Scientist: The target is a bacterial glycine cleavage system H protein, and the binder is a nanobody.

Target sequence: MKFTDSHEWIEIESNQTGIVGVSIFAQKELGDVVYVELPTIGKQVNEGQEVAVLESTKAAADVYSPVSGTIIAVNEMLNKAPELINQSPEKDGWIFKIGLSNPAELDLLMDSTEYQAMLNGA

Starting nanobody: DVQLVESGGGLVQPGGSLRLSCVASGFTFRHRRMGWVRQAPGKGLEWVSEIRSRGHTFYADSVKGRFAISRDNAKNTLYLQMNRLKPEDTAVYYCARGEFQRLSIDYAGQGTQVTVSS

Predicted starting complex, target first:
Amino acid sequence: MKFTDSHEWIEIESNQTGIVGVSIFAQKELGDVVYVELPTIGKQVNEGQEVAVLESTKAAADVYSPVSGTIIAVNEMLNKAPELINQSPEKDGWIFKIGLSNPAELDLLMDSTEYQAMLNGA
Amino acid sequence: DVQLVESGGGLVQPGGSLRLSCVASGFTFRHRRMGWVRQAPGKGLEWVSEIRSRGHTFYADSVKGRFAISRDNAKNTLYLQMNRLKPEDTAVYYCARGEFQRLSIDYAGQGTQVTVSS
Repeated sequence: MKFTDSHEWIEIESNQTGIVGVSIFAQKELGDVVYVELPTIGKQVNEGQEVAVLESTKAAADVYSPVSGTIIAVNEMLNKAPELINQSPEKDGWIFKIGLSNPAELDLLMDSTEYQAMLNGA
Repeated sequence: DVQLVESGGGLVQPGGSLRLSCVASGFTFRHRRMGWVRQAPGKGLEWVSEIRSRGHTFYADSVKGRFAISRDNAKNTLYLQMNRLKPEDTAVYYCARGEFQRLSIDYAGQGTQVTVSS
């Protein structure tokens, strides 16, 4: 699992496909998620582009793509159960799947150790 | 101890240029998004520009095309190149580190004054 400096995670499934969500830290800071604006399947996105919006009782937050690629799936469960992002942010609370157009972009992301160090002020 | 130290401000005529610097210490600079916020006299904080750890840049509409943010991770230094300066750019400029969704001035220094006047 790799992390961005805006608190998205990506897990590589296979065949240059990645699953994307927000970290445990991100959902704690955001609060109770009440709505998710999911991306359109088939949309091409650049690394760092806004892809989805999370709305909580406290604020709205953009979700940025960790990598360039094409949106190939969305977690439609989030339409009925947006709280999955709070309950299982790094598993069942996944937001979208992306077909990577530039796998080398993964090398610029933080691993779990580096991400935890960043959260602790290192 | 996290520290951000701004410099490079000054008095300049309209149409002039300045380059701001911010030296960072006490954290892993290359992993953090960084940016600039400013405060004009008698006004609130205004987000100006942001740069991600991977080099992507973002600008407020009021400065887009005139300002260029950059970073030198080897020197733990953030820059703001300000060109074609206008009187409305007059403000104290603060170096900010990304927290969750926003730039934060919790660790900013004293800021650096930019005054654009004829």

What is the site like?

Colleague: It mixes acidic target residues, including D5, E47 and E114, with nonpolar and aromatic ones such as A26, Y64, L108, L109 and M118. Numbering runs sequentially along each chain, without an antibody scheme. All structures and outcomes here are computed, and none is confirmed by experiment.

Scientist: The first round makes R33->N in the nanobody's first binding loop, CDR1, and R54->Y in CDR2. What happens?

Colleague: The pair is computed to be unfavorable, so the start remains the working design. Binder R33 hydrogen-bonds to the backbone of target D5, while R54 forms a salt bridge with target E47. The variant cannot be placed reliably, and neither mutation can be blamed alone.

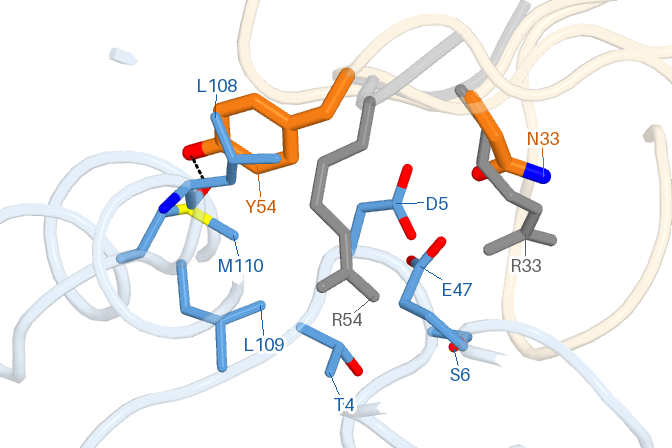
R54->Y and R33->N are shown with old side chains in gray, new ones in orange, and target residues including D5, E47 and L108 in blue. Each close-up shows one of several predicted models, with close polar atoms joined by dashes; the discussion ignores those that don't recur across predictions.

Scientist: What about F27->M in CDR1 with R54->E?

Colleague: That is computed to be favorable and becomes the working design. Binder position 27 only grazes target G121 and A122 either way. E54 gives up the salt bridge and brings negative charge near target D5 and E47. Elsewhere, binder R30 and R52 gain salt bridges to target E114 and D5, respectively, which may offset that repulsion.

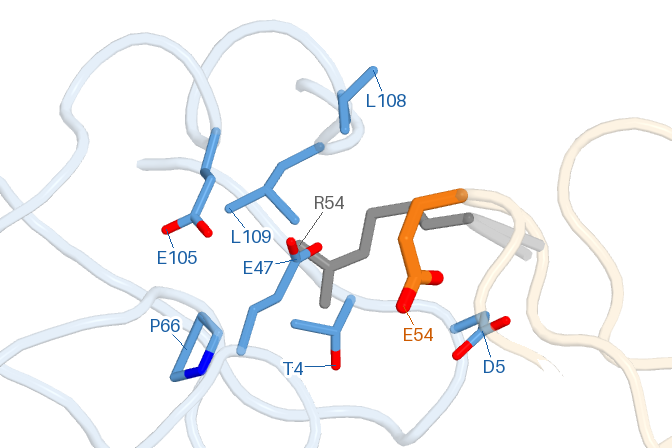
R54->E is shown near target D5, E47, P66 and L108.

Scientist: And R52->F with S53->K, both in CDR2?

Colleague: They are computed to be strongly unfavorable and are dropped. In the working design both residues hold target D5, R52 by a salt bridge and S53 by hydrogen bonds. No dependable pose emerges for the variant, plausibly because this polar arrangement is disrupted.

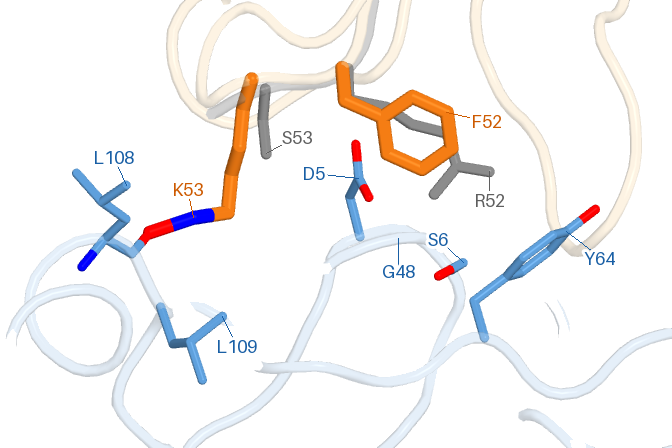
R52->F and S53->K appear beside target D5, S6 and Y64.

Scientist: How do T28->I and R32->Y fare in CDR1?

Colleague: This round is also computed to be strongly unfavorable. Binder T28 and R32 hydrogen-bond to the target backbone at A122 and M118, respectively. Isoleucine lacks threonine's hydroxyl and tyrosine lacks arginine's flexible reach, but the variant's placement is too uncertain to show which matters.

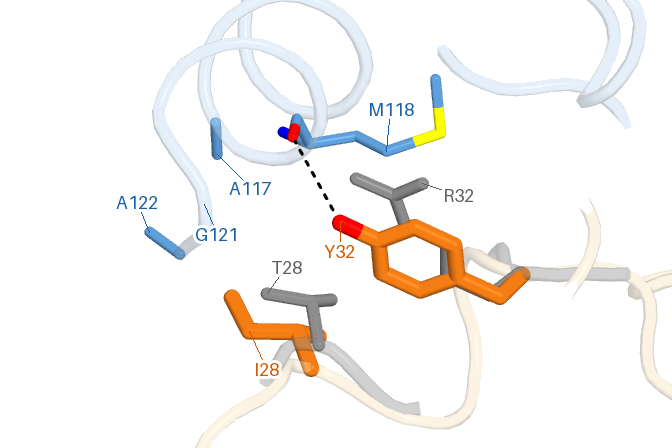
R32->Y and T28->I are drawn with target M118, G121 and A122.

Scientist: Suppose M27->F restores the phenylalanine on its own.

Colleague: The reversal is computed to be unfavorable by a wide margin, so M27 stays. The methionine hardly meets target G121 and A122, yet replacing it leaves no trustworthy pose. The contacts don't explain this.

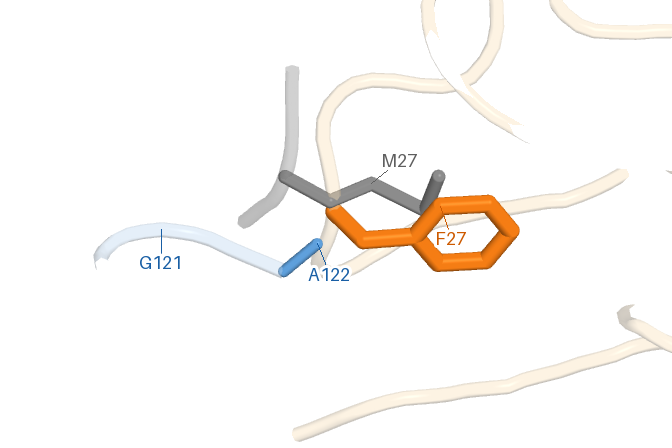
M27->F is shown beside target G121 and A122.

Scientist: And M27->F together with R33->M?

Colleague: Together they are computed to be favorable, and both carry forward. F27 still only brushes the target. Binder M33 hydrogen-bonds through its backbone to target D5 and lies against D5 and S6, while binder R52 trades its salt bridge for packing against target D5 and Y64. Since M27->F alone loses ground, R33->M makes the difference here. A flexible, uncharged side chain may fit this spot better, despite the nearby acid.

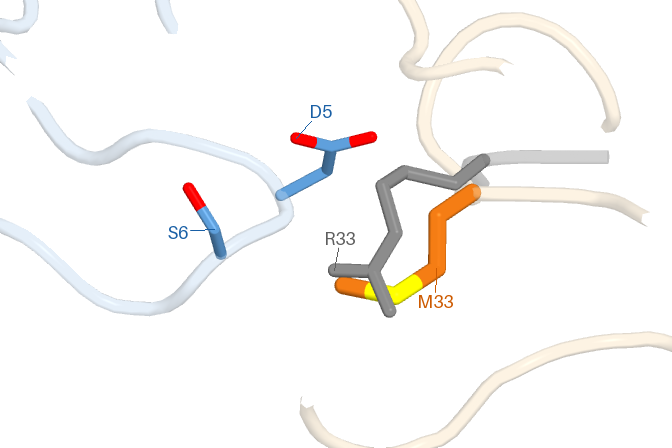
R33->M is shown with target D5 and S6.

Scientist: What does H31->L do in CDR1?

Colleague: It is computed to be strongly unfavorable, so histidine stays. H31 rests against target M110 and E114, and the leucine variant has no reliable placement. A flat, polar ring may suit that partly charged surface better than a branched hydrocarbon.

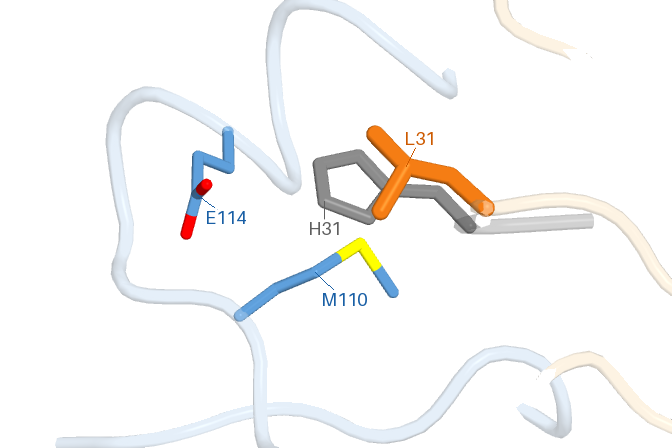
H31->L appears next to target M110 and E114.

Scientist: Next come R52->V, E54->S and F58->M, in and around CDR2.

Colleague: The trio is computed to be highly unfavorable and is discarded. Binder R52 hydrogen-bonds to target S6 and Y64, F58 also leans on Y64, and E54 touches target E47. The new pose is unresolved, though losing both of those partners of Y64 is a possible cause.

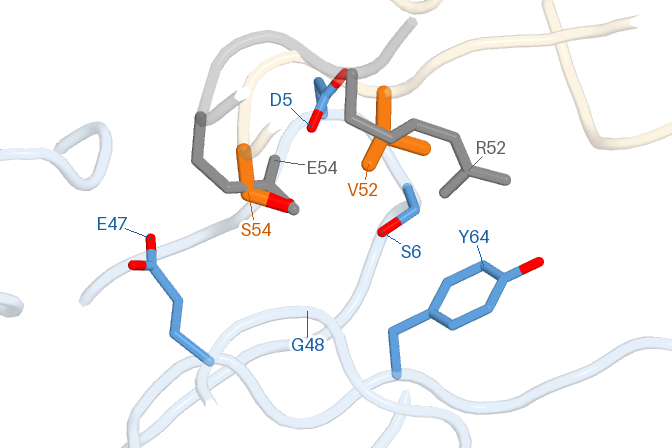
R52->V and E54->S are drawn among target D5, S6, E47 and Y64.

Scientist: What about F27->L, H56->Q and F58->I?

Colleague: These too are computed to be strongly unfavorable. In CDR2, H56 hydrogen-bonds to the backbone of target E47 and sits against G48. Binder F58 again loses the ring that meets target Y64, but with several mutations and no credible pose, its importance is only a suggestion.

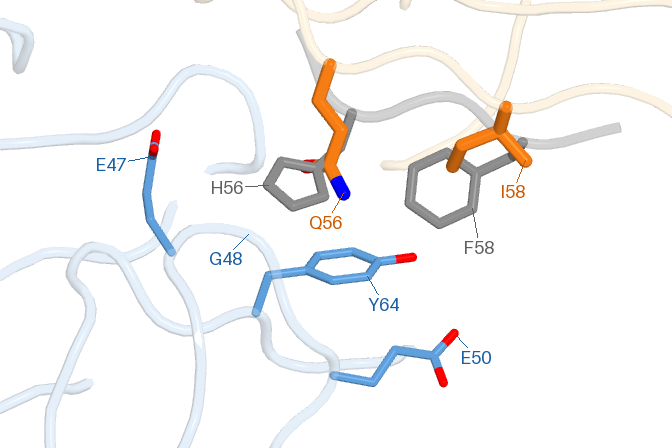
H56->Q and F58->I are shown near target E47, G48 and Y64.

Scientist: And F27->T, M33->Y and S53->V?

Colleague: That set is computed to be very unfavorable, leaving the working design unchanged. Valine removes the serine hydroxyl that bonds to target D5, and tyrosine may crowd the space M33 fills by target D5 and S6. Both are inferences, since the variant's position is uncertain.

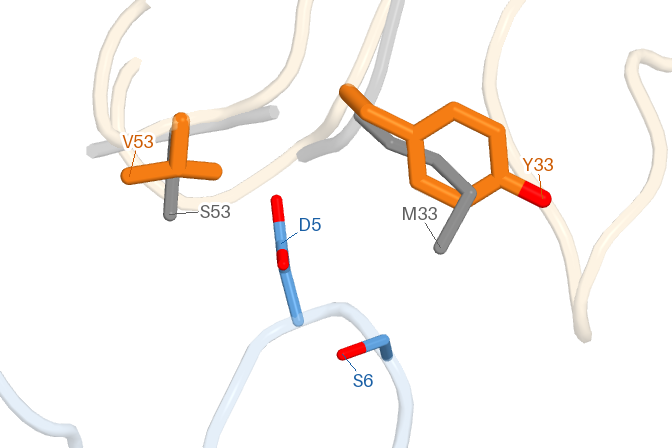
M33->Y and S53->V appear with target D5 and S6.

Scientist: How does a round of E54->Y, H56->T and, in CDR3, E99->Y turn out?

Colleague: It is computed to be favorable, giving a new working design. Binder Y54 lies against target T4, E47 and G48 and hydrogen-bonds to S6. T56 keeps contact with target G48 but loses histidine's hydrogen bond. Y99 retains a backbone hydrogen bond to target H7, though not the packing against F25. Removing negative charges near target D5 and E29 plausibly helps, but no single mutation can take the credit.

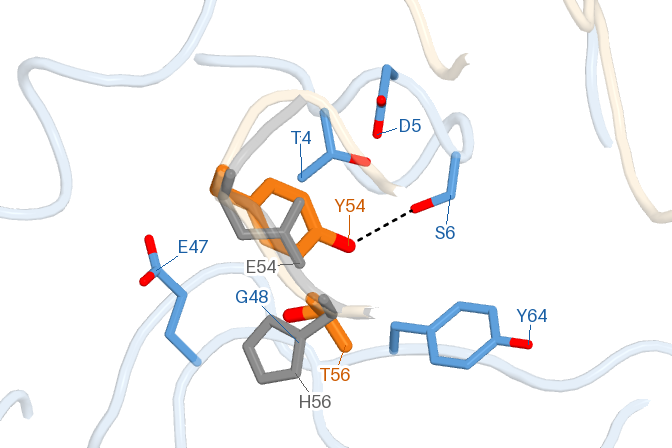
E54->Y and H56->T are drawn with target T4, S6, E47 and G48.

Scientist: What follows from S53->K with F100->T in CDR3?

Colleague: The pair is computed to be strongly unfavorable and is set aside. Binder F100 covers target H7, A26 and E29, a patch threonine is probably too small to span, and lysine again replaces the serine that bonds to target D5. No convincing pose results, and either mutation could be responsible.

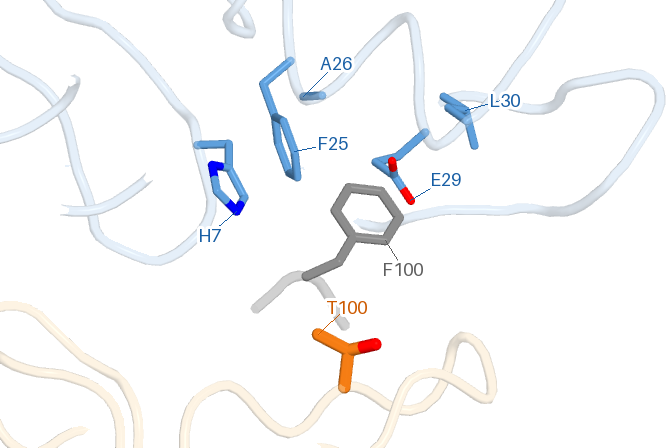
F100->T is laid onto the earlier design's pose, near target H7, A26 and E29.

Scientist: What about R32->K and Y54->F?

Colleague: Though conservative, they are computed to be strongly unfavorable. K32 still meets target M118. F54 loses the hydrogen bond to target S6 and lies against E47, L108 and L109. Despite some gains elsewhere, binder M33 loses its backbone bond to target D5, and binder F58 leaves target Y64. The cost may therefore be spread across the interface.

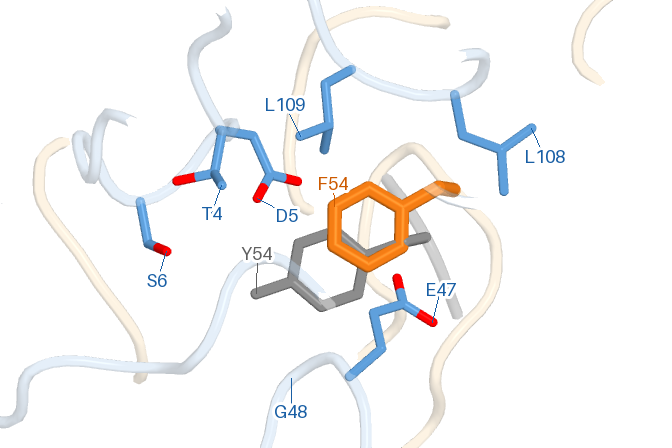
Y54->F is shown among target S6, E47, L108 and L109.

Scientist: And T56->E alone?

Colleague: That mutation is computed to be very unfavorable, so threonine stays. Contact with target G48 gives way to a hydrogen bond with the backbone of Q49, and binder R52 gains a bond to target Y64 but stops packing against D5. Extra negative charge may be poorly tolerated beside this acidic loop.

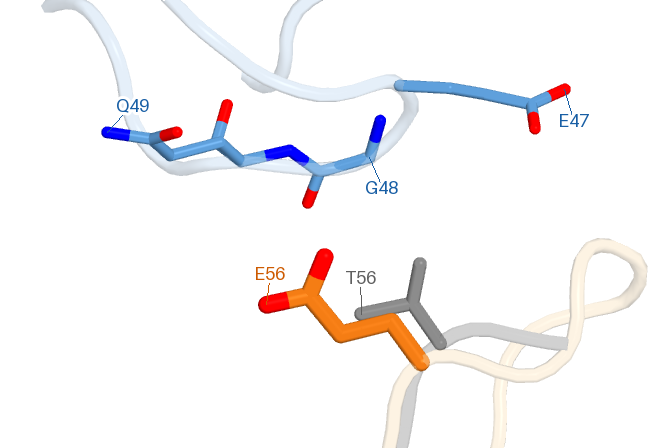
T56->E appears beside target E47, G48 and Q49.

Scientist: How about F27->Y with T56->L?

Colleague: This pair is computed to be unfavorable and is not kept. Y27 skims target G121 and A122 as phenylalanine does, and L56 meets target G48 as threonine does. The contacts offer no clear explanation.

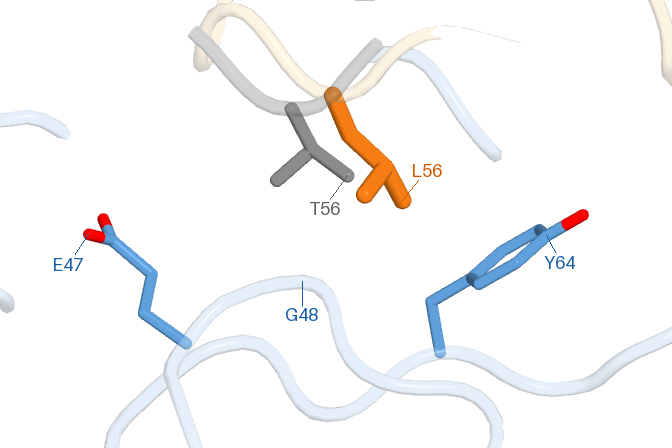
T56->L is drawn with target E47, G48 and Y64.

Scientist: What does Y54->R do?

Colleague: Restoring arginine is computed to be favorable, and it is kept. In place of tyrosine's bond to target S6, R54 makes a salt bridge with target E47, hydrogen-bonds to the backbone of P66 and stretches along L108 and L109. Its long stem and charged tip seem to suit this mixed patch. The earlier gain with R54->E comes alongside F27->M, so it does not establish a preference for glutamate.

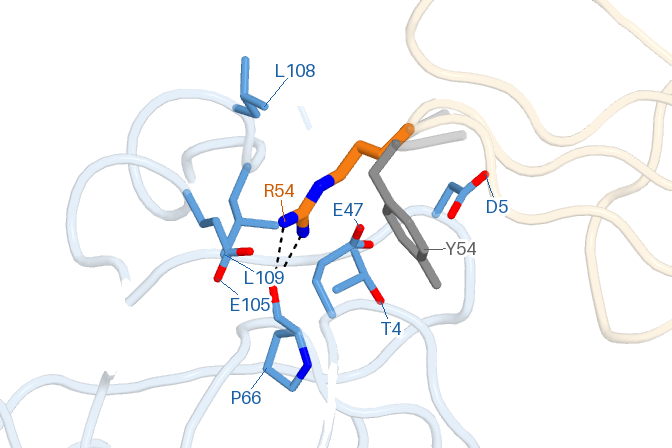
Y54->R is shown with target E47, P66, L108 and L109.

Scientist: Which design is best overall?

Colleague: This one, which differs from the start by R33->M, H56->T and E99->Y. It is computed to be far more favorable than the start, with a confidently predicted interface.

Final nanobody: DVQLVESGGGLVQPGGSLRLSCVASGFTFRHRMMGWVRQAPGKGLEWVSEIRSRGTTFYADSVKGRFAISRDNAKNTLYLQMNRLKPEDTAVYYCARGYFQRLSIDYAGQGTQVTVSS

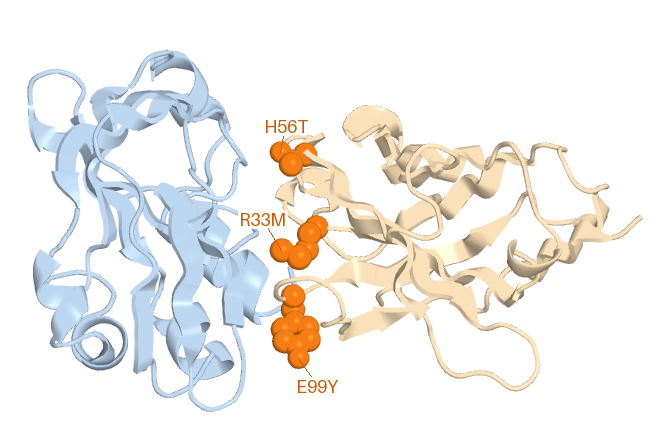
The whole final complex is shown with the target in pale blue, the binder in pale orange, and side chains that differ from the start as orange spheres.

Scientist: So what does this target want from a binder?

Colleague: The predictions favor a close fit around target D5, made by a flexible, uncharged M33, a small, hydrogen-bonding S53 and a long, polar R52. They also favor arginine at binder position 54, facing target E47, and histidine at 31, against target M110 and E114. Aromatic F58 meets target Y64, F100 covers the patch by target H7 and A26, R32 rests on target M118, and Q101 bonds to the backbone of target D62. The support is most direct at binder positions 31, 33 and 54, and for threonine over glutamate at 56, where single changes can be compared.

The predictions argue against an acid at 56, leucine at 31, and combinations that enlarge S53 or strip the rings from 58 or 100. They also favor judging mutations in context, since even position 27, at the fringe of the interface, can change the computed outcome greatly.